Fitting a minibinder to a PPM-type phosphatase domain

The surface this binder covers is made mostly of short helices and loops, with hydrophobic side chains, exposed backbone and charged groups close together. It belongs to a PPM-type phosphatase domain-containing protein from unclassified Bacillota. The binder has 80 residues and four helices.

Target sequence: MDVGARTHVGKVRRNNEDGYLVRDGLLAVADGMGGHRAGEVASGTVLAVLRDYPFGAGEPAAELEQAMRAAHAKVRQLATEDASMAGMGTTLTVALVCPGRVHVGHVGDSRLYLWRQGQLRQMTADHSVAAELLRAGQIDEEAARVHPHRHVLTRAIGAVPELEIDLLEFPLEAGDGLLLCTDGLSSLLDEDDMLRVLVEHSTAQAAADALVQLALARGGIDNVTVVVARPD

Starting binder: SKEEILEEFRELIREVKEEQEETGNPRILSHEILKRLIRIAKKAGITLKEIDEIFLEATKEGGDDSIIKFVERIQEKALQ

Predicted structure:
Amino acid sequence: MDVGARTHVGKVRRNNEDGYLVRDGLLAVADGMGGHRAGEVASGTVLAVLRDYPFGAGEPAAELEQAMRAAHAKVRQLATEDASMAGMGTTLTVALVCPGRVHVGHVGDSRLYLWRQGQLRQMTADHSVAAELLRAGQIDEEAARVHPHRHVLTRAIGAVPELEIDLLEFPLEAGDGLLLCTDGLSSLLDEDDMLRVLVEHSTAQAAADALVQLALARGGIDNVTVVVARPD
Amino acid sequence: SKEEILEEFRELIREVKEEQEETGNPRILSHEILKRLIRIAKKAGITLKEIDEIFLEATKEGGDDSIIKFVERIQEKALQ
């Protein structure tokens, strides 16, 4: 797959606490949180654990879960060793791309989309109070997006003692693409916006750059990070 | 009963405060606690739409006490 990635601090935030990982067959985004720049440490730590994890020895879904639980344990260890990092955590959305299949591990409100046959579909479910209420059938998507301080997460790597991970998998068909992003993109662009940019750019890197630029043009209110994977 | 529901809310508020002290992060309300809050609120006759409206109002100004405000306002609604 042709892979491109871009991260940007945005126009409002002073620090970029997002991160991404692109390794052969492994794609991830993380949105860090915590005071005193601890969010950078949290997101960086989880991505480093994933980067160094020895995938390929066993079942992909089990290895992905183990890698994410190891990342969780490492963030918690660092937070107990340094009081300035207490309460730090991060979202983490990971795609492990295998022959004909994608395995996804997901915690938080970053997102993974499947690009298939001219359509973009969100495959992950956001772990936020707003998204839980939406899924219960009580609010529509526009109502869930209009409150600018609705960043109350229900799950995050490192921040809670017991980690719940969403694990999913789906077939990877010829012509499929993937888009991973933090909420700095998805809060400003809907699926039609994202799809238009993906179609208009012939390389994954050009598409990633254009997605970030569109988010910046629409206010750049948060850190923004994208990973685009296109068919070769 | 109403007294049983109010006692469940008192216990829940205590647990939310303990969770915030333990995590040190006021922006997280664990999935487990949220599920309990929804269950208790429904026993009190509070709709999910009302829960969302209260959440929006409690969080619209931001701040570290938004989650506590959210839970306390659900409890207050249950008293009506």

Every structure and outcome here reflects a computed view of the interface, not a laboratory measurement. Each variant is made from, and compared with, the best design so far, called the template. Mutations are always in the binder, and target residues are marked as such.

1. Q: What do D52→S and L56→F, both in helix 3, do? A: Predicted binding is stronger. L56 rests against target H147, and the larger F56 reaches target I139 as well. D52 lies against target L133 and I139, which S52 only grazes. Removing a charge from beside hydrophobic groups may help, as may the added ring, but the two effects cannot be separated. Although H31 loses its hydrogen bond to target E132, this variant becomes the template.

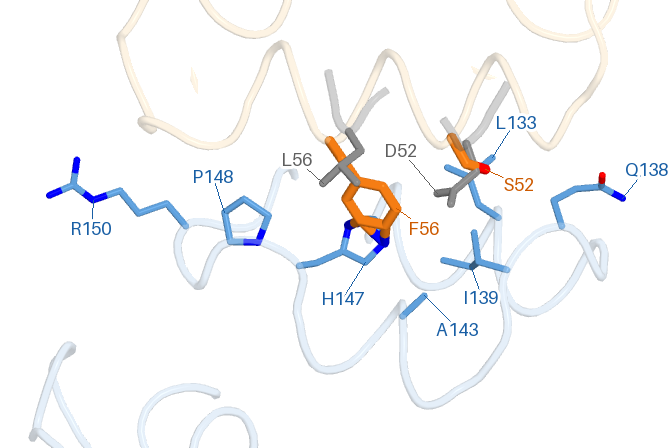
L56→F and D52→S near target L133, I139 and H147, with old side chains gray, new ones orange and target residues blue. In every panel, a dashed line is a polar contact in that particular model; some don't hold up in repeat predictions, and the text doesn't count them.

2. Q: What about F56→M, together with L79→A in helix 4? A: The calculation sees little difference, and the template stays. The flexible methionine keeps the contact with target H147 but gives up target I139, suggesting that this extra reach is dispensable. Position 79 has no lasting contact with the target in either form.

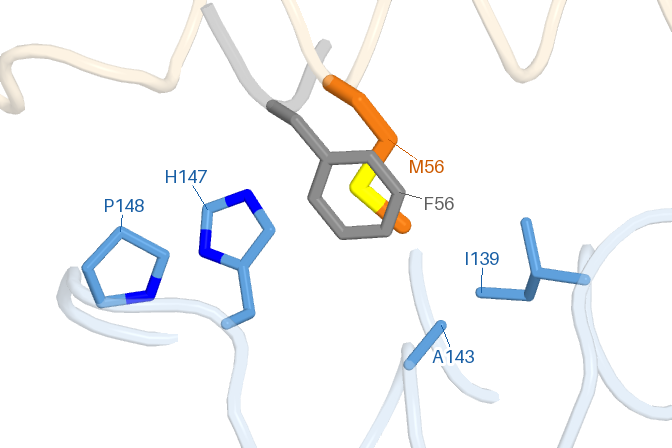
F56→M beside target I139, A143 and H147.

3. Q: How does E22→Y in helix 1 fare alongside L34→V in helix 2? A: The pair is disfavored by the calculation and dropped. E22 hardly meets the target, whereas Y22 hydrogen-bonds to target R76 and leans on target P161. The shorter V34, however, draws back from target V129 and E132, and F56 loses target I139. The lost packing may outweigh the new contacts.

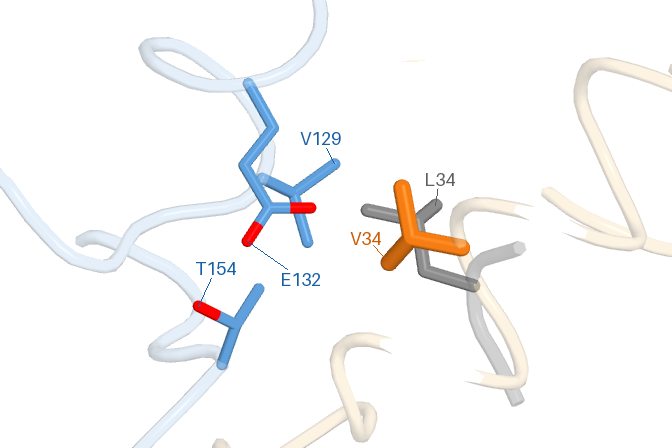
L34→V beside target V129, E132 and T154.

4. Q: What follows from R27→Q and I28→A, in the loop after helix 1, plus F55→I in helix 3? A: Predicted binding is much weaker, so the template stands. The binder sits differently, losing the backbone hydrogen bond from position 27 to target L153 and the packing of position 28 against target M33 and A159. Where F55 covers target V129, L133 and V152, I55 meets target V146 and P148. Shrinking two hydrophobic side chains at once plausibly unseats the binder.

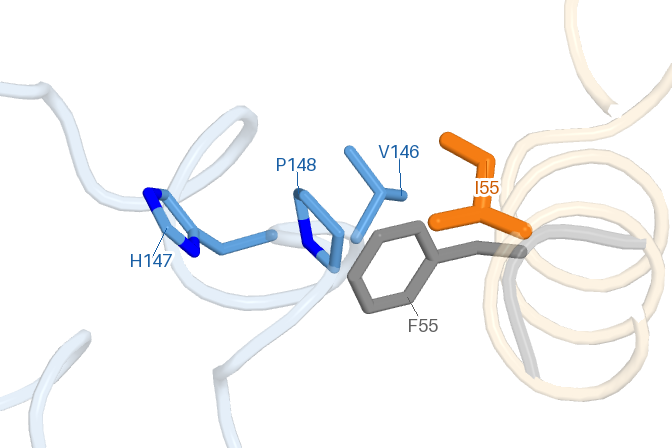
F55→I near target V146, H147 and P148, with the old binder laid onto the new pose.

5. Q: How does the design respond to T23→A in helix 1 and R27→K? A: Predicted binding is about the same, and neither mutation is kept. Position 23 still hydrogen-bonds to target G87, and position 27 to target L153. Both bonds join backbone to backbone, which may explain why these swaps are tolerated, even with K27 near the like charge of target R13.

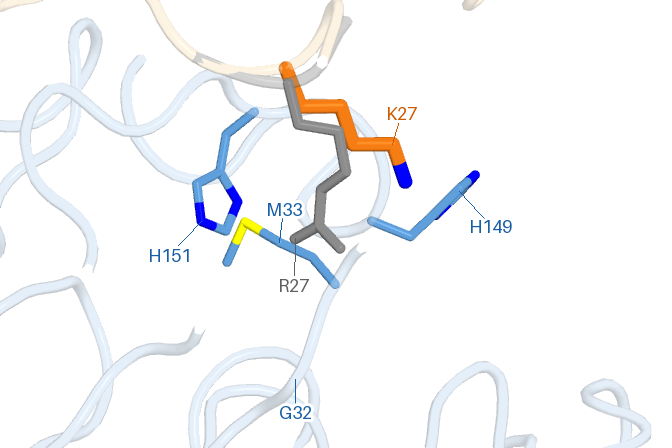
R27→K near target M33, H149 and H151.

6. Q: What happens with L29→F in the loop, F55→L, and I67→V in helix 4? A: The calculation strongly disfavors this set, which is discarded. In the template, L29 and F55 share target V129, while F55 and I67 share target V152. The variant cannot be placed reliably, so its contacts are unknown. All three replacements are hydrophobic, which suggests that shape matters in this cluster too.

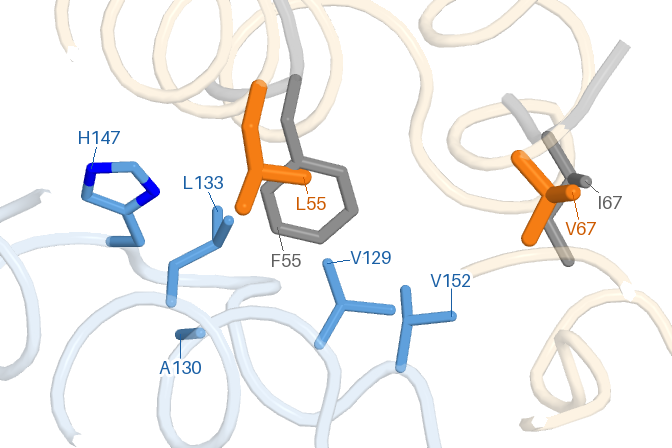
F55→L and I67→V with target V129, L133 and V152.

7. Q: What comes of combining R27→E, L29→S and S52→T? A: Much weaker predicted binding rules the variant out, and no dependable bound arrangement emerges. In the template, R27 and L29 both pair with the backbone of target L153, while S52 makes only light contact. Small, polar serine is unlikely to replace the packing of L29 on target V129, though the other mutations may share the blame.

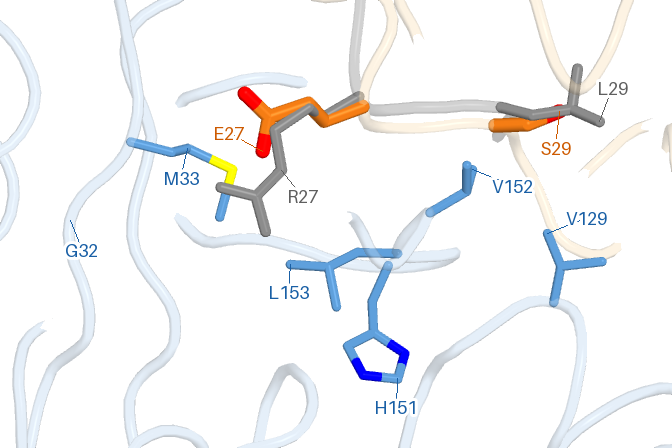
R27→E and L29→S with target M33, V129 and L153.

8. Q: What does A41→L in helix 2 do on its own? A: It is strongly favored by the calculation and gives a new template. Alanine has no stable contact, but the longer leucine reaches target Q138, and the binder shifts. L34 gains target L133, I38 gains target A136, and L48 gains target I139. In exchange, H31 loses its backbone bond to target T154, F55 leaves target V152, and F56 leaves target I139. The benefit probably comes from this broader reseating as well as from the leucine's own contact.

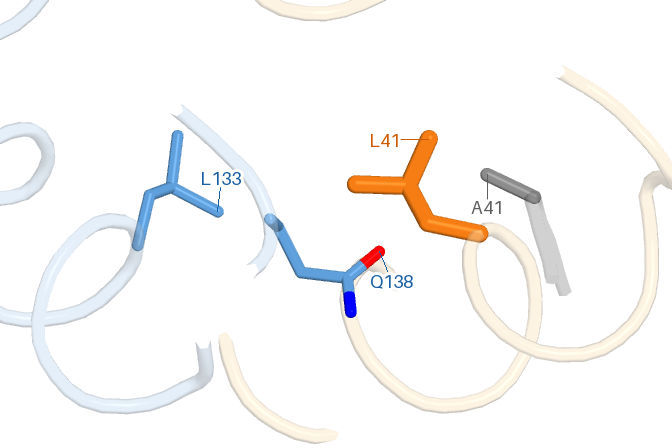
A41→L near target L133 and Q138, with the old binder laid onto the new pose.

9. Q: Where do H31→T, L34→M and K42→N, all in helix 2, lead? A: To stronger predicted binding, and all three join the template. T31 keeps the histidine's hydrogen bond to target E164 and adds packing on target T154, R155 and E164. M34 retains the leucine's partners and extends to target T154. The amide of N42 hydrogen-bonds to target Q138, which K42 only brushes. Any of these could contribute.

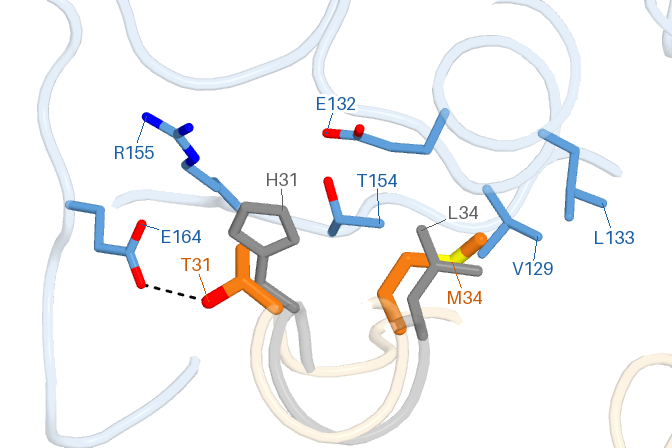
L34→M and H31→T among target E132, T154, R155 and E164.

10. Q: What is the effect of L29→M alone? A: The prediction is essentially unchanged, so leucine stays. Methionine lies against target V129 and keeps the backbone bond to target L153, just as leucine does. A flexible hydrophobic chain of similar size appears to do the same job.

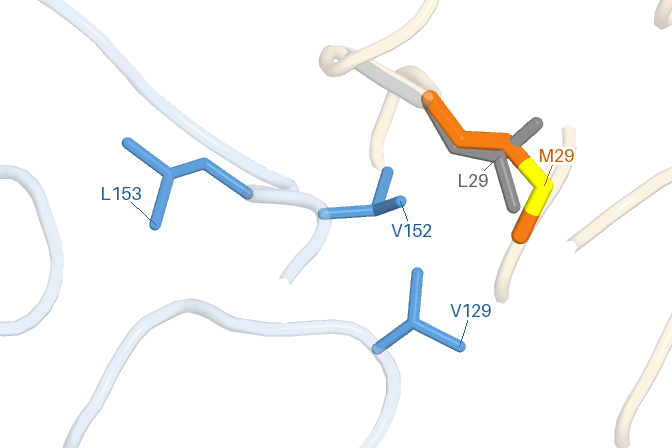
L29→M beside target V129, V152 and L153.

11. Q: And if L29→M comes with L48→K in helix 3 and S66→P in helix 4? A: Predicted binding holds level, and the template is retained. L48 touches target Q138 and I139, while K48 lies along target G137, I139 and D140, where the aspartate may accommodate its charge. M29 behaves as before, position 66 remains at the fringe, and T59 picks up target V146 without evident benefit.

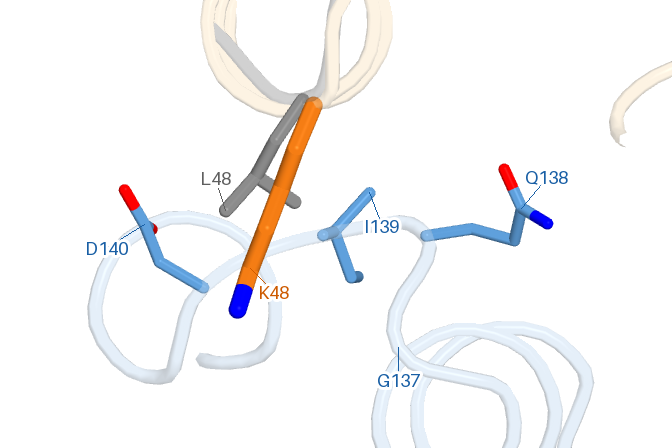
L48→K beside target G137, Q138, I139 and D140.

12. Q: How does R27→F compare with the template? A: The two come out about even, and arginine remains. The ring removes a positive charge near target R13 and rests on target R150, while I51 loses target Q138. The backbone bond to target L153 survives, again suggesting that the main chain does much of the work at position 27.

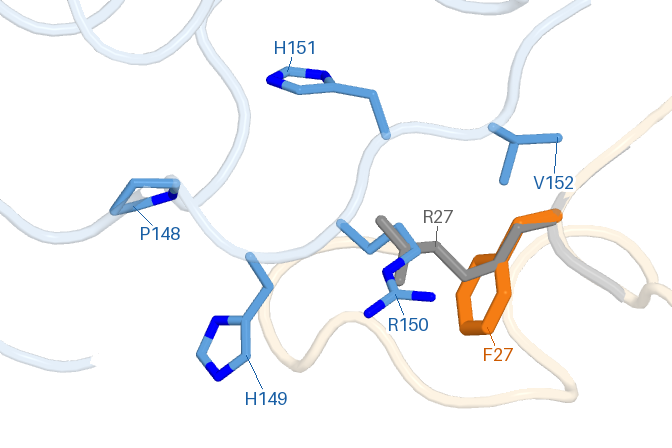
R27→F near target H149, R150 and H151.

13. Q: What do the loop mutations G24→K and I28→V do with F56→M? A: The calculation has no clear preference, so none is carried forward. The smaller V28 loosens contact with target M33 and A159, and T31 loses target R155. Meanwhile K24 settles on target A86, M56 touches target E142 as well as A143, and T59 gains target V146. These changes may offset one another.

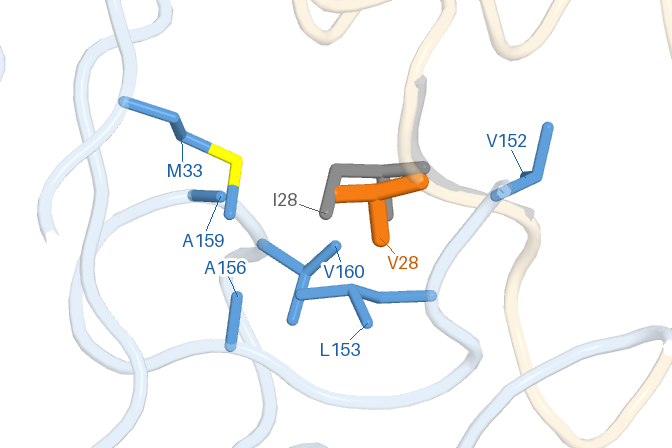
I28→V among target M33, L153 and A159.

14. Q: What is the result of N25→H in the loop, F55→I, and F70→Y in helix 4? A: Predicted binding is far weaker, and the variant is rejected. It has no trustworthy bound structure. In the template, N25 hydrogen-bonds to the backbone of target G87, F70 meets target L133, and F55 nestles among target V129, A130, L133, I139, A143 and V146. Isoleucine may underfill that site, but the histidine or the tyrosine's added hydroxyl could also interfere.

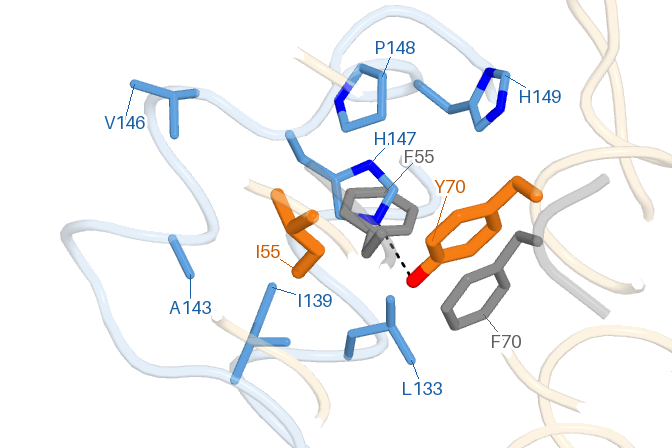
F55→I and F70→Y with target L133, I139, A143 and V146.

15. Q: How do R27→H and L29→K fare with E61→S in helix 3? A: They are heavily disfavored by the calculation and set aside, with the binder's placement left uncertain. E61 only skims target R150 in the template, whereas R27 and L29 hold the backbone of target L153. Lysine would bring a charge to where L29 covers target V129, a plausible cause that this variant does not isolate.

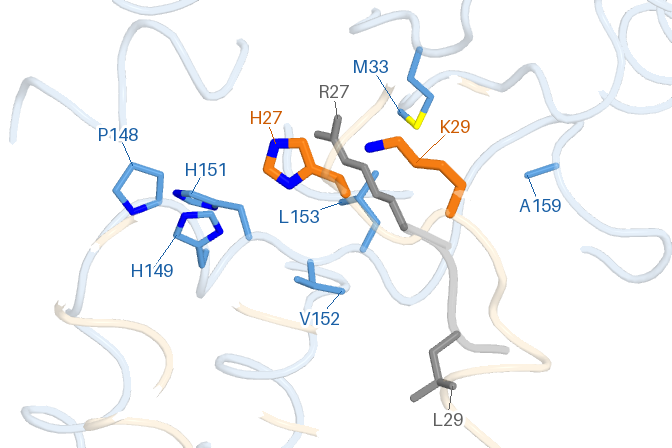
R27→H and L29→K with target M33, V152 and L153.

16. Q: What about S30→L in the loop, with I51→L and F55→R in helix 3? A: The variant shows much weaker predicted binding and is not kept. R55 holds none of the phenylalanine's contacts, as might be expected of a charged group facing a hydrophobic patch, and T31 loses its hydrogen bond to target E164. New packing by L30 on target V160, and by L51 on target L133 and I139, apparently cannot compensate.

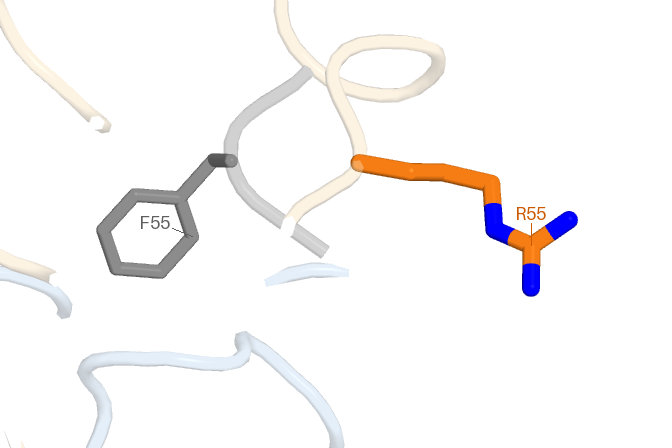
F55→R, with the old binder laid onto the new pose and no target residue close enough to draw.

17. Q: What does I51→V do by itself? A: It makes little difference to predicted binding, and the template stays. One carbon shorter, valine only grazes target Q138 and I139, whereas isoleucine sits against target Q138. That contact seems to count for little.

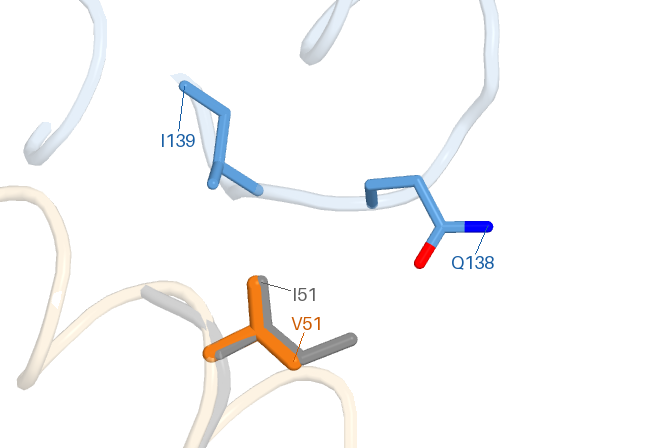
I51→V beside target Q138 and I139.

18. Q: What happens when P26→D in the loop accompanies L41→V? A: The calculation disfavors the pair by a wide margin, and both are dropped. V41 still meets target Q138, and D26, like proline, scarcely reaches target V152, so the local contacts explain little. Elsewhere, R27 gains target M33, but T31 loses packing on target R155 and E164, and F55 loses target V146. A looser loop or a shorter side chain at position 41 might alter how the binder sits.

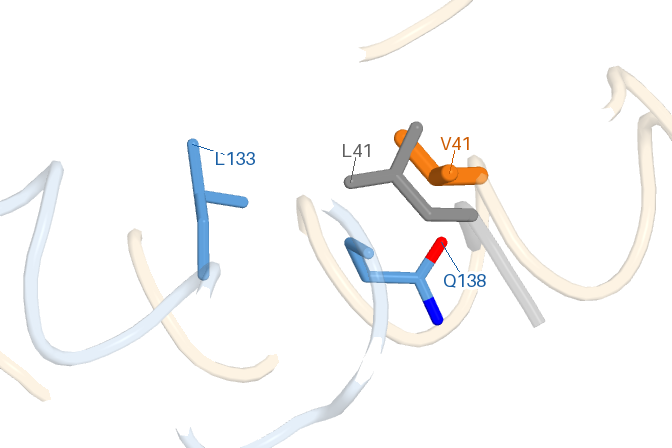
L41→V beside target L133 and Q138.

The best design is variant 9, which carries H31→T, L34→M, A41→L, K42→N, D52→S and L56→F. Its predicted binding is much stronger than that of the starting binder, and its interface is modelled with confidence.

Final binder: SKEEILEEFRELIREVKEEQEETGNPRILSTEIMKRLIRILNKAGITLKEISEIFFEATKEGGDDSIIKFVERIQEKALQ

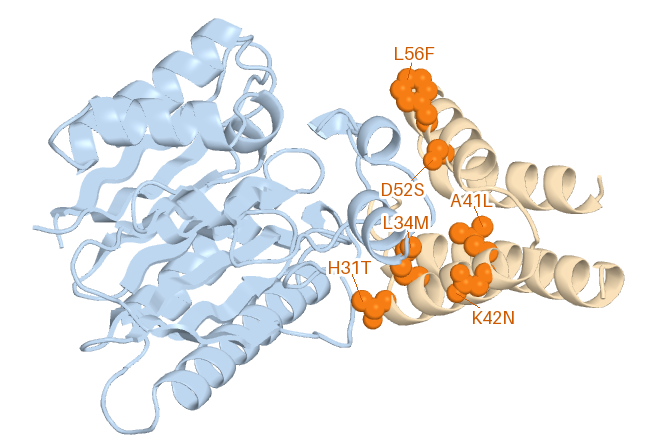
The whole final complex, with the target pale blue, the binder pale orange and side chains that differ from the start as orange spheres.

On this target, the predictions favor hydrophobic cover for the stretch from target V129 to V146. Binder F55 lies at its center, supported by M34, I38, L48, I67 and F70. Leucine at position 41, reaching target Q138, is the one gain traced to a single mutation. Small polar side chains at positions 31 and 42, hydrogen-bonding to target E164 and Q138, are favored as a set with M34, as is S52 with F56.

The predictions also favor a loop that pairs its backbone with target L153 and offers leucine or methionine at position 29 to target V129. Position 27 accepts arginine, lysine or phenylalanine, and positions 48, 51 and 56 have some latitude. The changes to avoid are replacing the ring of F55, putting an aromatic, polar or charged residue at position 29, and shortening position 34 or 41 to valine. Each of these warnings is an inference from variants that carry other mutations too.